# A helical minibinder against a Cryobacterium helicase-associated domain

The starting design is a 64-residue minibinder that lays its second and fourth helices against a helicase-associated domain-containing protein from an unclassified Cryobacterium.

Target sequence: MTFPVPHAVRAGKMLMTEPTALSTLHAEYARLCRLGPDGLTADQTLSLTYFLREQQLRDAQPGDAQIPDAITRWFQNVFALEDFIARLNRMPRENRRVPAGTIPVEEKALTSFVRAQRRAFAGARLCTYQERRLAAIGGFSFHPRDDVWTSHLREYRAFITENGRVPRLRSHDDNEHALAAWAAKQRMAYRRGRLSRERVLDLSGSGFWTWGR

Starting design: SDDDDDDDNDPEMKKFLKRFINHLIAAAEKKGIDVSPIKQEFETKKLSNKELKEMIFKLHKLLL

Predicted structure:
Amino acid sequence: MTFPVPHAVRAGKMLMTEPTALSTLHAEYARLCRLGPDGLTADQTLSLTYFLREQQLRDAQPGDAQIPDAITRWFQNVFALEDFIARLNRMPRENRRVPAGTIPVEEKALTSFVRAQRRAFAGARLCTYQERRLAAIGGFSFHPRDDVWTSHLREYRAFITENGRVPRLRSHDDNEHALAAWAAKQRMAYRRGRLSRERVLDLSGSGFWTWGR
Amino acid sequence: SDDDDDDDNDPEMKKFLKRFINHLIAAAEKKGIDVSPIKQEFETKKLSNKELKEMIFKLHKLLL
């Protein structure tokens, strides 16, 4: 009887045979290169330049001299953010009401990078490759508040479907109470004119929703 | 990964890189940028895929 020989599980950090978002992105751009598209748009041209730079950086040998430029610096920040998330299983923290100096300088720099990318996305200043490359980072979102909001709406609708009634604020069930509190918060935001038109329409489309509660 | 080391001899990649360089040269000329030294090098030398990628990065820098 033979027993398995342990191998270094650190090799490659590959998860599974299933494609990752990153490997899917790279395969798509590799296919684009092989097809040789004619009539590239300005966005496609810039995106391919970013893709080719990432391939160069991944192929770099130890000791290769790299002259820093904006694209290389952008990828250095992306790689550092990925390393941070892989080590700590969370996004970098923003400056909050915490004692001075409790957030390491490296983490503050990553927070600044993340904020800058979200601003650039909102201003349409990222090329398609940059958008998809950032979206492939586990835990990253361009719209963390919108993702949370949409999740709450889904849970609210699911509660109504399962129970045939709206969640009650005075419920002893913590989850039901949280959903009812969330709903009250949306009504308050609506009365103050701070709820987006899209969110108003989404809530109004829920069968049990009223704005007068 | 070791698969990337074989890229330098890939003829399909070379075909794409040459077409991409022609695209960038055309874009630079449309903006009035002098790319004559790069264009002459591209037309007269046999370049590896690594060298073609370096040329793409030079052209991109000029287009900024």

On helix 2, the binder's Phe16, Leu17 and Phe20 cover a largely nonpolar target patch that includes Pro37, Leu40, Leu48 and Leu52, while Arg19 and His23 add hydrogen bonds. On helix 4, Ile56, Phe57 and His60 rest on the target surface around Thr49 and Leu52, and Glu54 hydrogen-bonds to the target's Gln56.

All structures and binding effects here come from computer modelling, not measurement. Each candidate is compared with the template, the best design so far, and mutations always refer to the binder.

## 1. Position 60

The first candidate changes histidine 60 to glycine, removing a ring that lies against the target's Thr49 and Ile71. The predicted effect is negative. No reliable pose emerges, perhaps because nothing else in this template makes up for the missing ring.

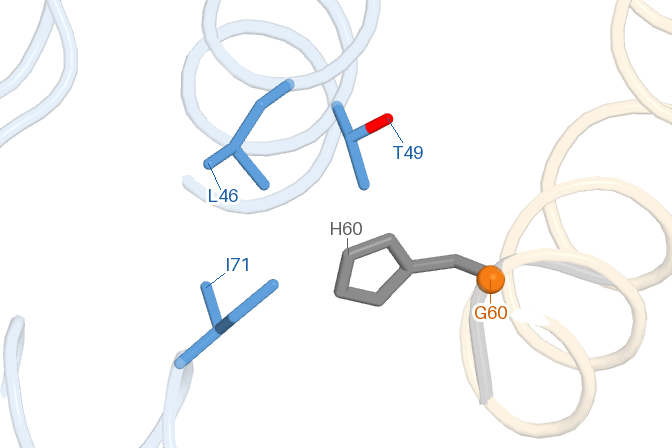
Histidine 60 to glycine, overlaid on the template's pose near target Leu46, Thr49 and Ile71, with the old side chain gray, the new residue orange and target residues blue. In every panel, a dashed line is a polar contact in that particular model; some don't hold up in repeat predictions, and the text doesn't count them.

## 2. Position 23

Histidine 23 to asparagine replaces a residue that touches the target's Leu40 and hydrogen-bonds to its Thr45. Here the predicted effect is negative, and the binder's placement becomes uncertain. Asparagine can form hydrogen bonds but may lack the ring's reach and flat packing surface.

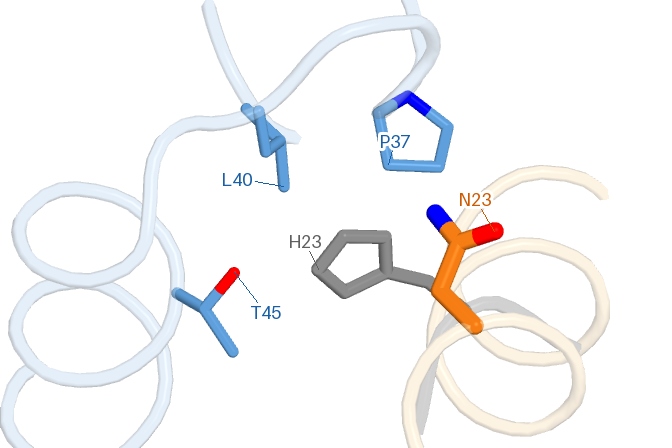
Histidine 23 to asparagine, with target Pro37, Leu40 and Thr45.

## 3. Positions 12, 17, 19 and 57

This candidate combines glutamate 12 to tryptophan, leucine 17 to tyrosine, arginine 19 to asparagine and phenylalanine 57 to alanine. Glu12 has no lasting contact, Leu17 meets the target's Leu52, Arg19 hydrogen-bonds to its Gly36 backbone, and Phe57 spans its Thr49, Leu52, Arg53 and Gln56.

The combination has a negative predicted effect and yields no dependable pose. Losing the broad Phe57 ring is a plausible cause, though it is not tested alone.

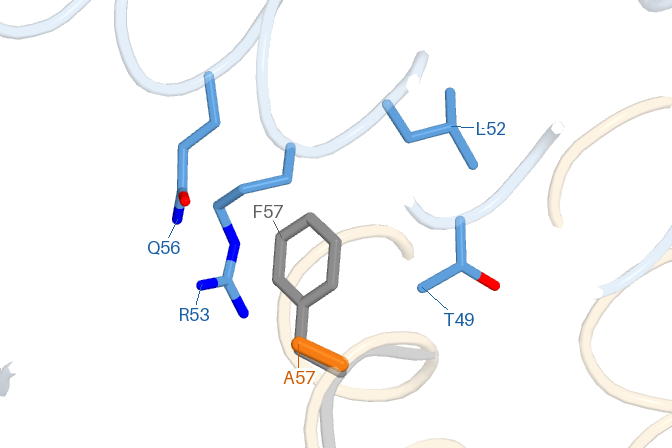
Phenylalanine 57 to alanine, overlaid on the template's pose beside target Thr49, Leu52, Arg53 and Gln56.

## 4. Positions 20 and 23

Phenylalanine 20 to valine accompanies histidine 23 to glutamate. Both original rings touch the target's Leu40 and Thr45, and Phe20 also reaches its Leu48 and Leu52. The predicted effect is negative, with the docking unresolved. Valine may be too short for the patch, and glutamate brings charge beside nonpolar surface.

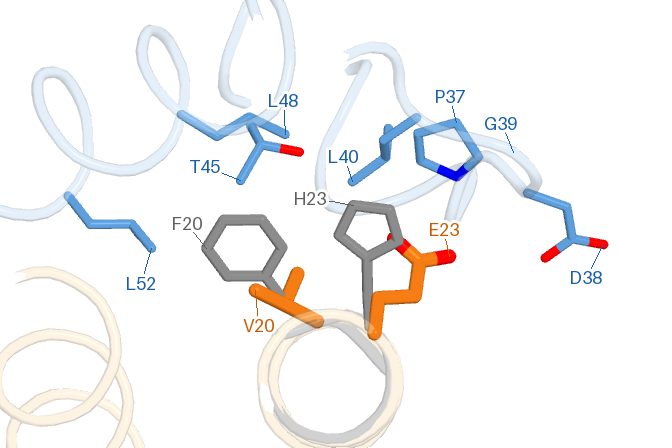
Phenylalanine 20 to valine and histidine 23 to glutamate, overlaid on the template's pose near target Leu40, Thr45, Leu48 and Leu52.

## 5. Positions 23 and 54

Histidine 23 to methionine and glutamate 54 to valine replace the hydrogen-bond partners of the target's Thr45 and Gln56, respectively. Their joint predicted effect is negative. The model cannot place the binder with assurance, possibly because neither nonpolar side chain can supply those bonds.

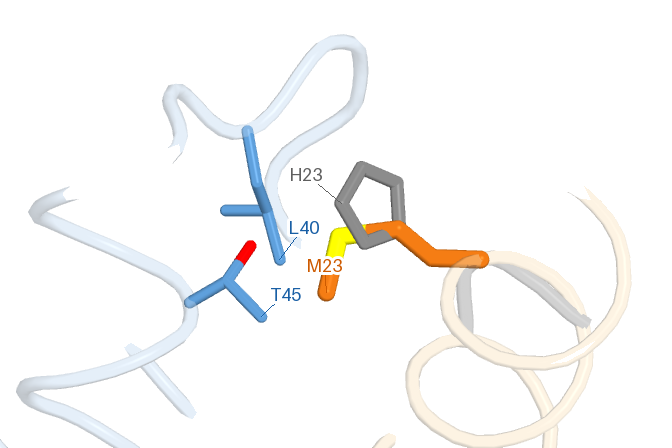
Histidine 23 to methionine, overlaid on the template's pose beside target Leu40 and Thr45.

## 6. Position 20

Phenylalanine 20 to methionine puts a flexible chain where a ring covers the target's Leu40, Thr45, Leu48 and Leu52. The predicted effect proves negative, with no trustworthy pose. With its present neighbors, methionine may fill the patch less fully.

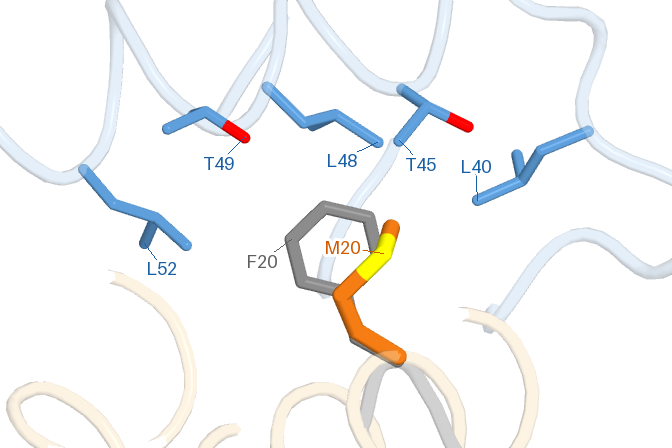
Phenylalanine 20 to methionine, overlaid on the template's pose among target Leu40, Thr45, Leu48, Thr49 and Leu52.

## 7. Positions 27 and 61

Alanine 27 to leucine and lysine 61 to glutamate alter residues with no steady hold on the target. The predicted effect is strongly positive, and this candidate becomes the template.

Leu27 only grazes the target's Thr45, and Glu61 sits near its Asp69, a like charge that would ordinarily repel. These contacts do not explain so large a gain, and neither mutation can be credited alone.

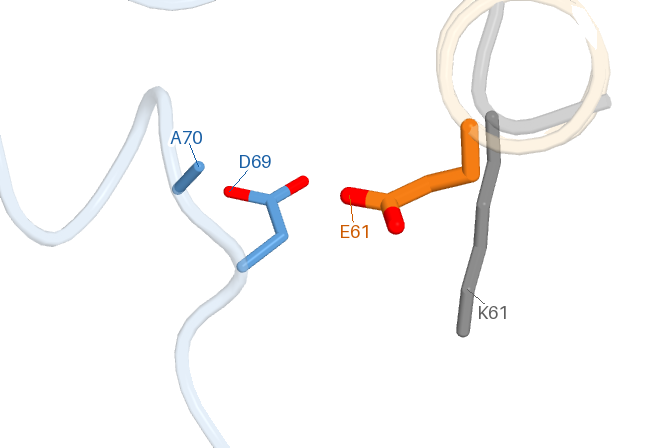
Lysine 61 to glutamate, with target Asp69 and Ala70.

## 8. Positions 23 and 54

Histidine 23 to asparagine now joins glutamate 54 to isoleucine. His23 lies against the target's Leu40 and Thr45 and hydrogen-bonds to the latter, while Glu54 bonds to its Gln56. A strongly negative predicted effect follows, and the pose becomes unreliable. As in candidate 5, disturbing both polar anchors may be too costly.

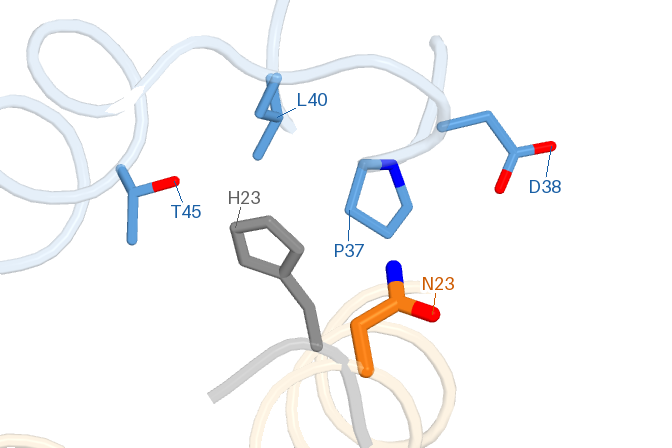
Histidine 23 to asparagine, with target Pro37, Asp38, Leu40 and Thr45.

## 9. Positions 20, 24, 60 and 64

The mutations are phenylalanine 20 to methionine, leucine 24 to methionine, histidine 60 to glycine and leucine 64 to glutamine. Phe20 covers the target's leucine patch, Leu24 brushes its Thr45, His60 meets its Thr49 and Ile71, and Leu64 has no stable partner. Together they have a positive predicted effect, and all are carried forward.

Met20 retains the target's Thr45, Leu48 and Leu52, Met24 reaches across its Thr45 and Thr49, and Gln64 hydrogen-bonds to its Tyr50. Gly60 makes only faint contact, while Glu61 now lies against the target's Asp69 and Ala70 and bonds to the Ala70 backbone. Met20 and Gly60 were each unfavorable alone in the starting design, so their value appears to depend on their surroundings.

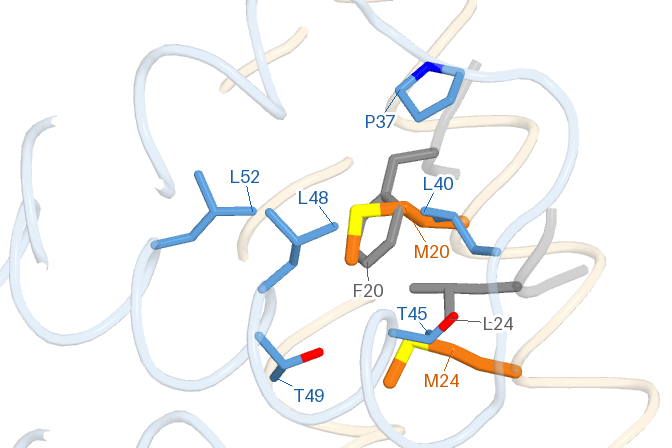
Phenylalanine 20 and leucine 24 to methionine, with target Leu40, Thr45, Leu48, Thr49 and Leu52.

## 10. Positions 20, 24, 60 and 61

This candidate makes methionine 20 to phenylalanine, methionine 24 to leucine, glycine 60 to alanine and glutamate 61 to aspartate. The methionines cover the target helix from Thr45 to Leu52, Gly60 skims its Leu46, Thr49 and Ile71, and Glu61 holds its Ala70 backbone. The predicted effect is strongly negative.

Phe20 regains the target's Leu40 and Ala60 meets its Thr49, but Leu24 loses Thr49. Asp61 loses the backbone bond while remaining near the target's Asp69. Shorter reach at 24 and 61 may contribute.

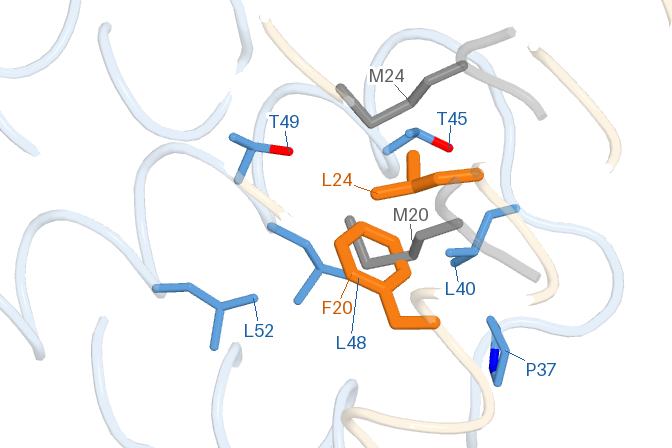
Methionine 20 to phenylalanine and methionine 24 to leucine, with target Leu40, Thr45, Leu48, Thr49 and Leu52.

## 11. Position 53

Lysine 53 to leucine changes a residue without persistent target contact. The predicted effect is positive, and Leu53 joins the template.

The leucine only brushes the target's Gln56, while the binder's Phe16 shifts from target Leu40 and Leu48 toward Pro37 and Leu52. The benefit may be indirect, through helix stability or removal of a positive charge in the region of the target's Arg53.

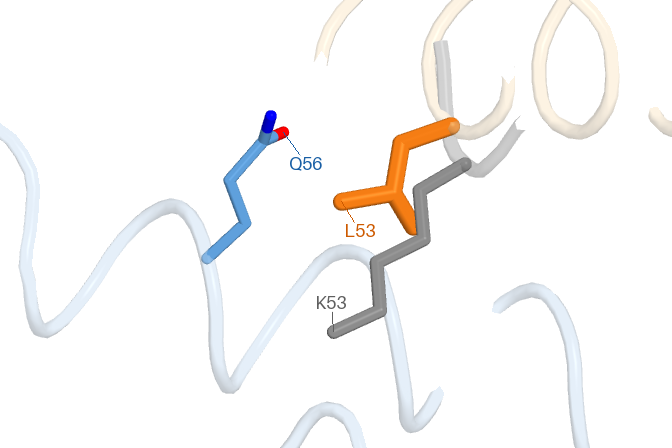
Lysine 53 to leucine, with target Gln56.

## 12. Positions 6, 56, 58 and 61

Aspartate 6 to alanine and lysine 58 to glutamate alter noncontacting residues. With them come isoleucine 56 to valine, against the target's Thr49, and glutamate 61 to aspartate, at its Ala70 backbone. Overall, the predicted effect is negative.

Val56 makes only glancing contact, and Asp61 again lacks the backbone bond. Each is one carbon shorter than before, which may loosen helix 4.

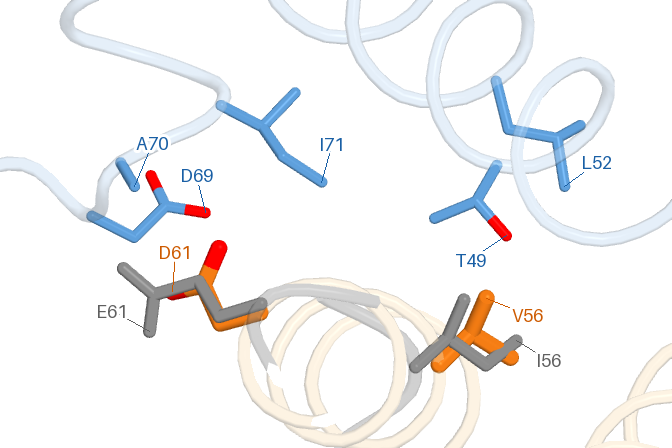
Glutamate 61 to aspartate and isoleucine 56 to valine, with target Thr49, Leu52, Asp69 and Ala70.

## 13. Positions 13, 19, 23 and 57

Here the mutations are methionine 13 to leucine, arginine 19 to leucine, histidine 23 to serine and phenylalanine 57 to tryptophan. Met13 has no regular partner, Arg19 forms a salt bridge with the target's Asp38, His23 bonds to its Leu40 backbone and Thr45, and Phe57 spans its Thr49, Leu52, Arg53 and Gln56. The predicted effect is negative and large.

The pose shifts, with Leu13 meeting the target's Val5. Leu19 loses contact, Ser23 keeps the Thr45 bond but not the backbone one, and Trp57 trades the target's Thr49 for Ile67. Lost polar anchors and a bulkier ring could both be responsible.

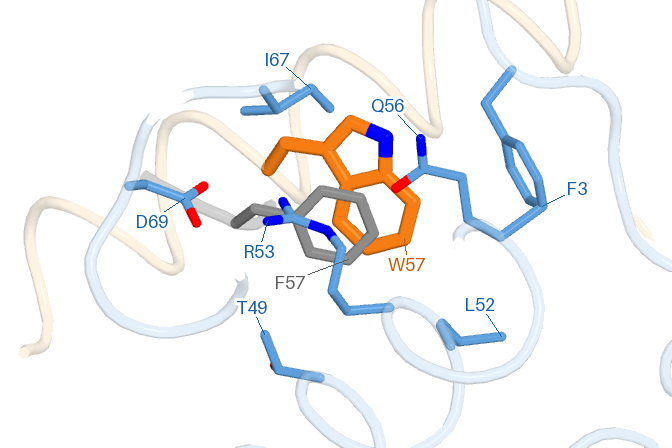
Phenylalanine 57 to tryptophan, with target Thr49, Leu52, Arg53, Gln56 and Ile67.

## 14. Positions 10, 54, 57 and 64

Aspartate 10 to glutamate, at a noncontacting site, joins glutamate 54 to leucine, phenylalanine 57 to leucine and glutamine 64 to glutamate. Glu54 pairs with the target's Arg53, Phe57 covers that arginine and its neighbors, and Gln64 bonds to the target's Tyr50. This set has a strongly negative predicted effect.

Glu64 preserves the hydrogen bond. Leu54 meets the target's Ile67 but cannot form a salt bridge, and Leu57 gains its Ile71 while releasing Thr49, Leu52 and Gln56. The new nonpolar contacts apparently fail to offset the losses.

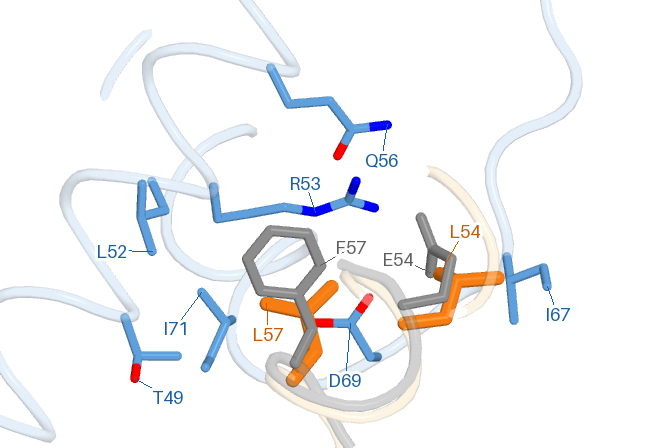
Phenylalanine 57 and glutamate 54 to leucine, with target Thr49, Leu52, Arg53, Gln56, Ile67 and Ile71.

## 15. Position 13

Methionine 13 to lysine changes a residue with no consistent target contact. The predicted effect is essentially neutral, so the template stays. Lys13 touches the target's Phe3, a peripheral contact that seems to add little.

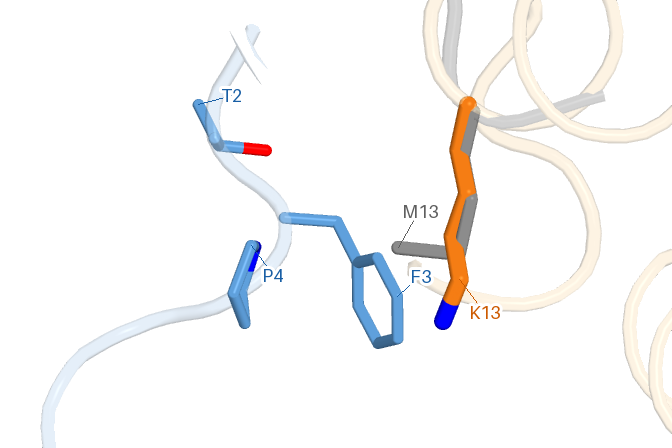
Methionine 13 to lysine, with target Thr2, Phe3 and Pro4.

## 16. Positions 23, 54, 57 and 61

This candidate carries histidine 23 to glutamate, glutamate 54 to arginine, phenylalanine 57 to tyrosine and glutamate 61 to aspartate. His23 bonds to the target's Leu40 and Thr45, Glu54 and Phe57 engage its Arg53, and Glu61 holds its Ala70.

The predicted effect is strongly negative, leaving no credible pose. Arg54 would face the target's Arg53 with a like charge, but with several anchors altered the cause stays open.

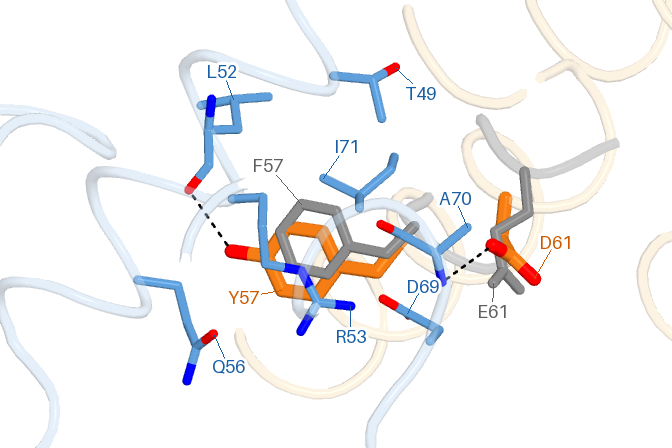
Phenylalanine 57 to tyrosine and glutamate 61 to aspartate, overlaid on the template's pose near target Thr49, Leu52, Arg53, Asp69 and Ala70.

## 17. Positions 10, 19, 50 and 54

Aspartate 10 to glutamate and lysine 50 to isoleucine affect noncontacting sites. Arginine 19 to valine and glutamate 54 to aspartate replace the partners of the target's Asp38 and Arg53. The predicted effect is negative by a wide margin.

Val19 still touches the target's Pro37 and Asp54 grazes its Gln56, but both salt bridges vanish. His23 also exchanges its usual hydrogen bonds for one to the target's Pro37 backbone. These pairings probably need length as well as charge.

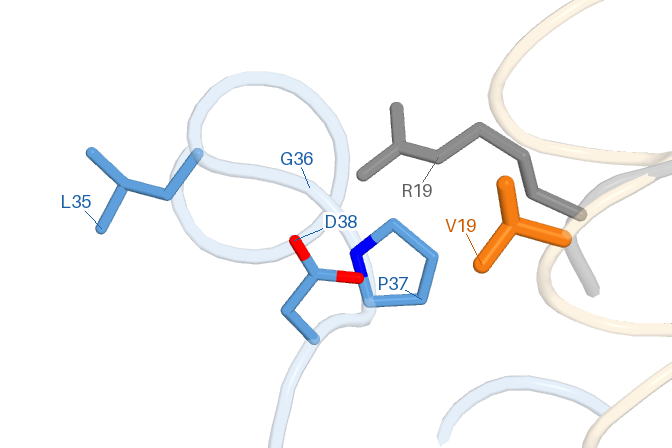
Arginine 19 to valine, with target Leu35, Gly36, Pro37 and Asp38.

## 18. Positions 20, 24, 53 and 60

Methionine 20 to phenylalanine, methionine 24 to leucine and leucine 53 to lysine restore original residues, alongside glycine 60 to asparagine. Met20 meets the target's Thr45 and Leu48, Met24 spans its Thr45 and Thr49, Leu53 brushes its Gln56, and Gly60 skims its Leu46, Thr49 and Ile71. For this combination the predicted effect is negative.

Phe20 touches more of the target, Lys53 grazes its Gln55 and Asn60 meets its Thr49. However, Leu24 loses the target's Thr49, Leu27 its Ala42 and Thr45, and His23 its Leu40 backbone. The bulkier residues may hold this end of helix 2 away, although losing Leu53 could itself explain the decline.

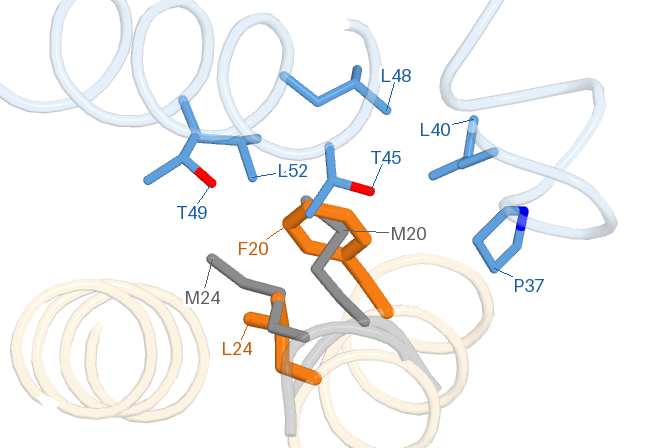
Methionine 20 to phenylalanine and methionine 24 to leucine, with target Leu40, Thr45, Leu48, Thr49 and Leu52.

## The final design

Candidate 11 is the best overall, with a confidently modelled interface and a strongly positive predicted effect relative to the start. It carries Met20, Met24, Leu27, Leu53, Gly60, Glu61 and Gln64.

Final design: SDDDDDDDNDPEMKKFLKRMINHMIALAEKKGIDVSPIKQEFETKKLSNKELLEMIFKLGELLQ

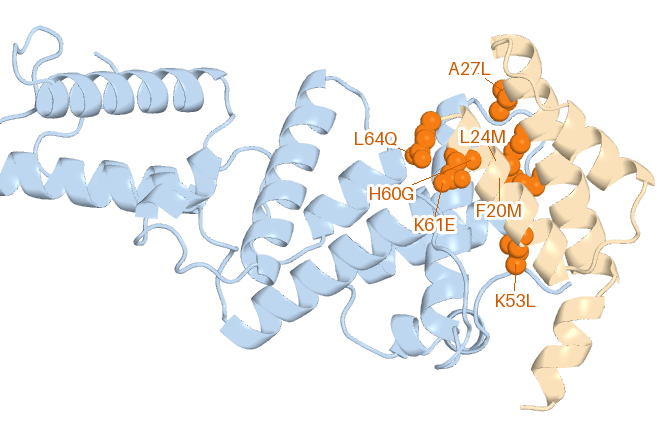
The final complex, with the target pale blue, the binder pale orange and side chains that differ from the start as orange spheres.

## What this target wants

On helix 2, the predictions favor nonpolar side chains: Phe16 against the target's Cys33, Pro37 and Leu52, and Met20, Met24 and Leu27 along its helix from Ala42 to Thr49. Arg19 supplies a long positive partner for the target's Asp38, and His23 combines packing with hydrogen bonds to its Leu40 backbone and Thr45.

On helix 4, they favor Phe57 across the target's Thr49, Leu52, Arg53 and Gln56, with Ile56 beside it and leucine over lysine at 53. Glutamates at 54 and 61 reach the target's Arg53 and Ala70 backbone despite the nearby Asp69, and Gln64, just beyond the helix, bonds to its Tyr50.

The predictions disfavor replacing His23 or Phe57, shortening either glutamate, and giving up the salt bridges, although most of this evidence comes from combined mutations. Met20 and Gly60 are favored only with their accompanying changes and should not be transplanted alone.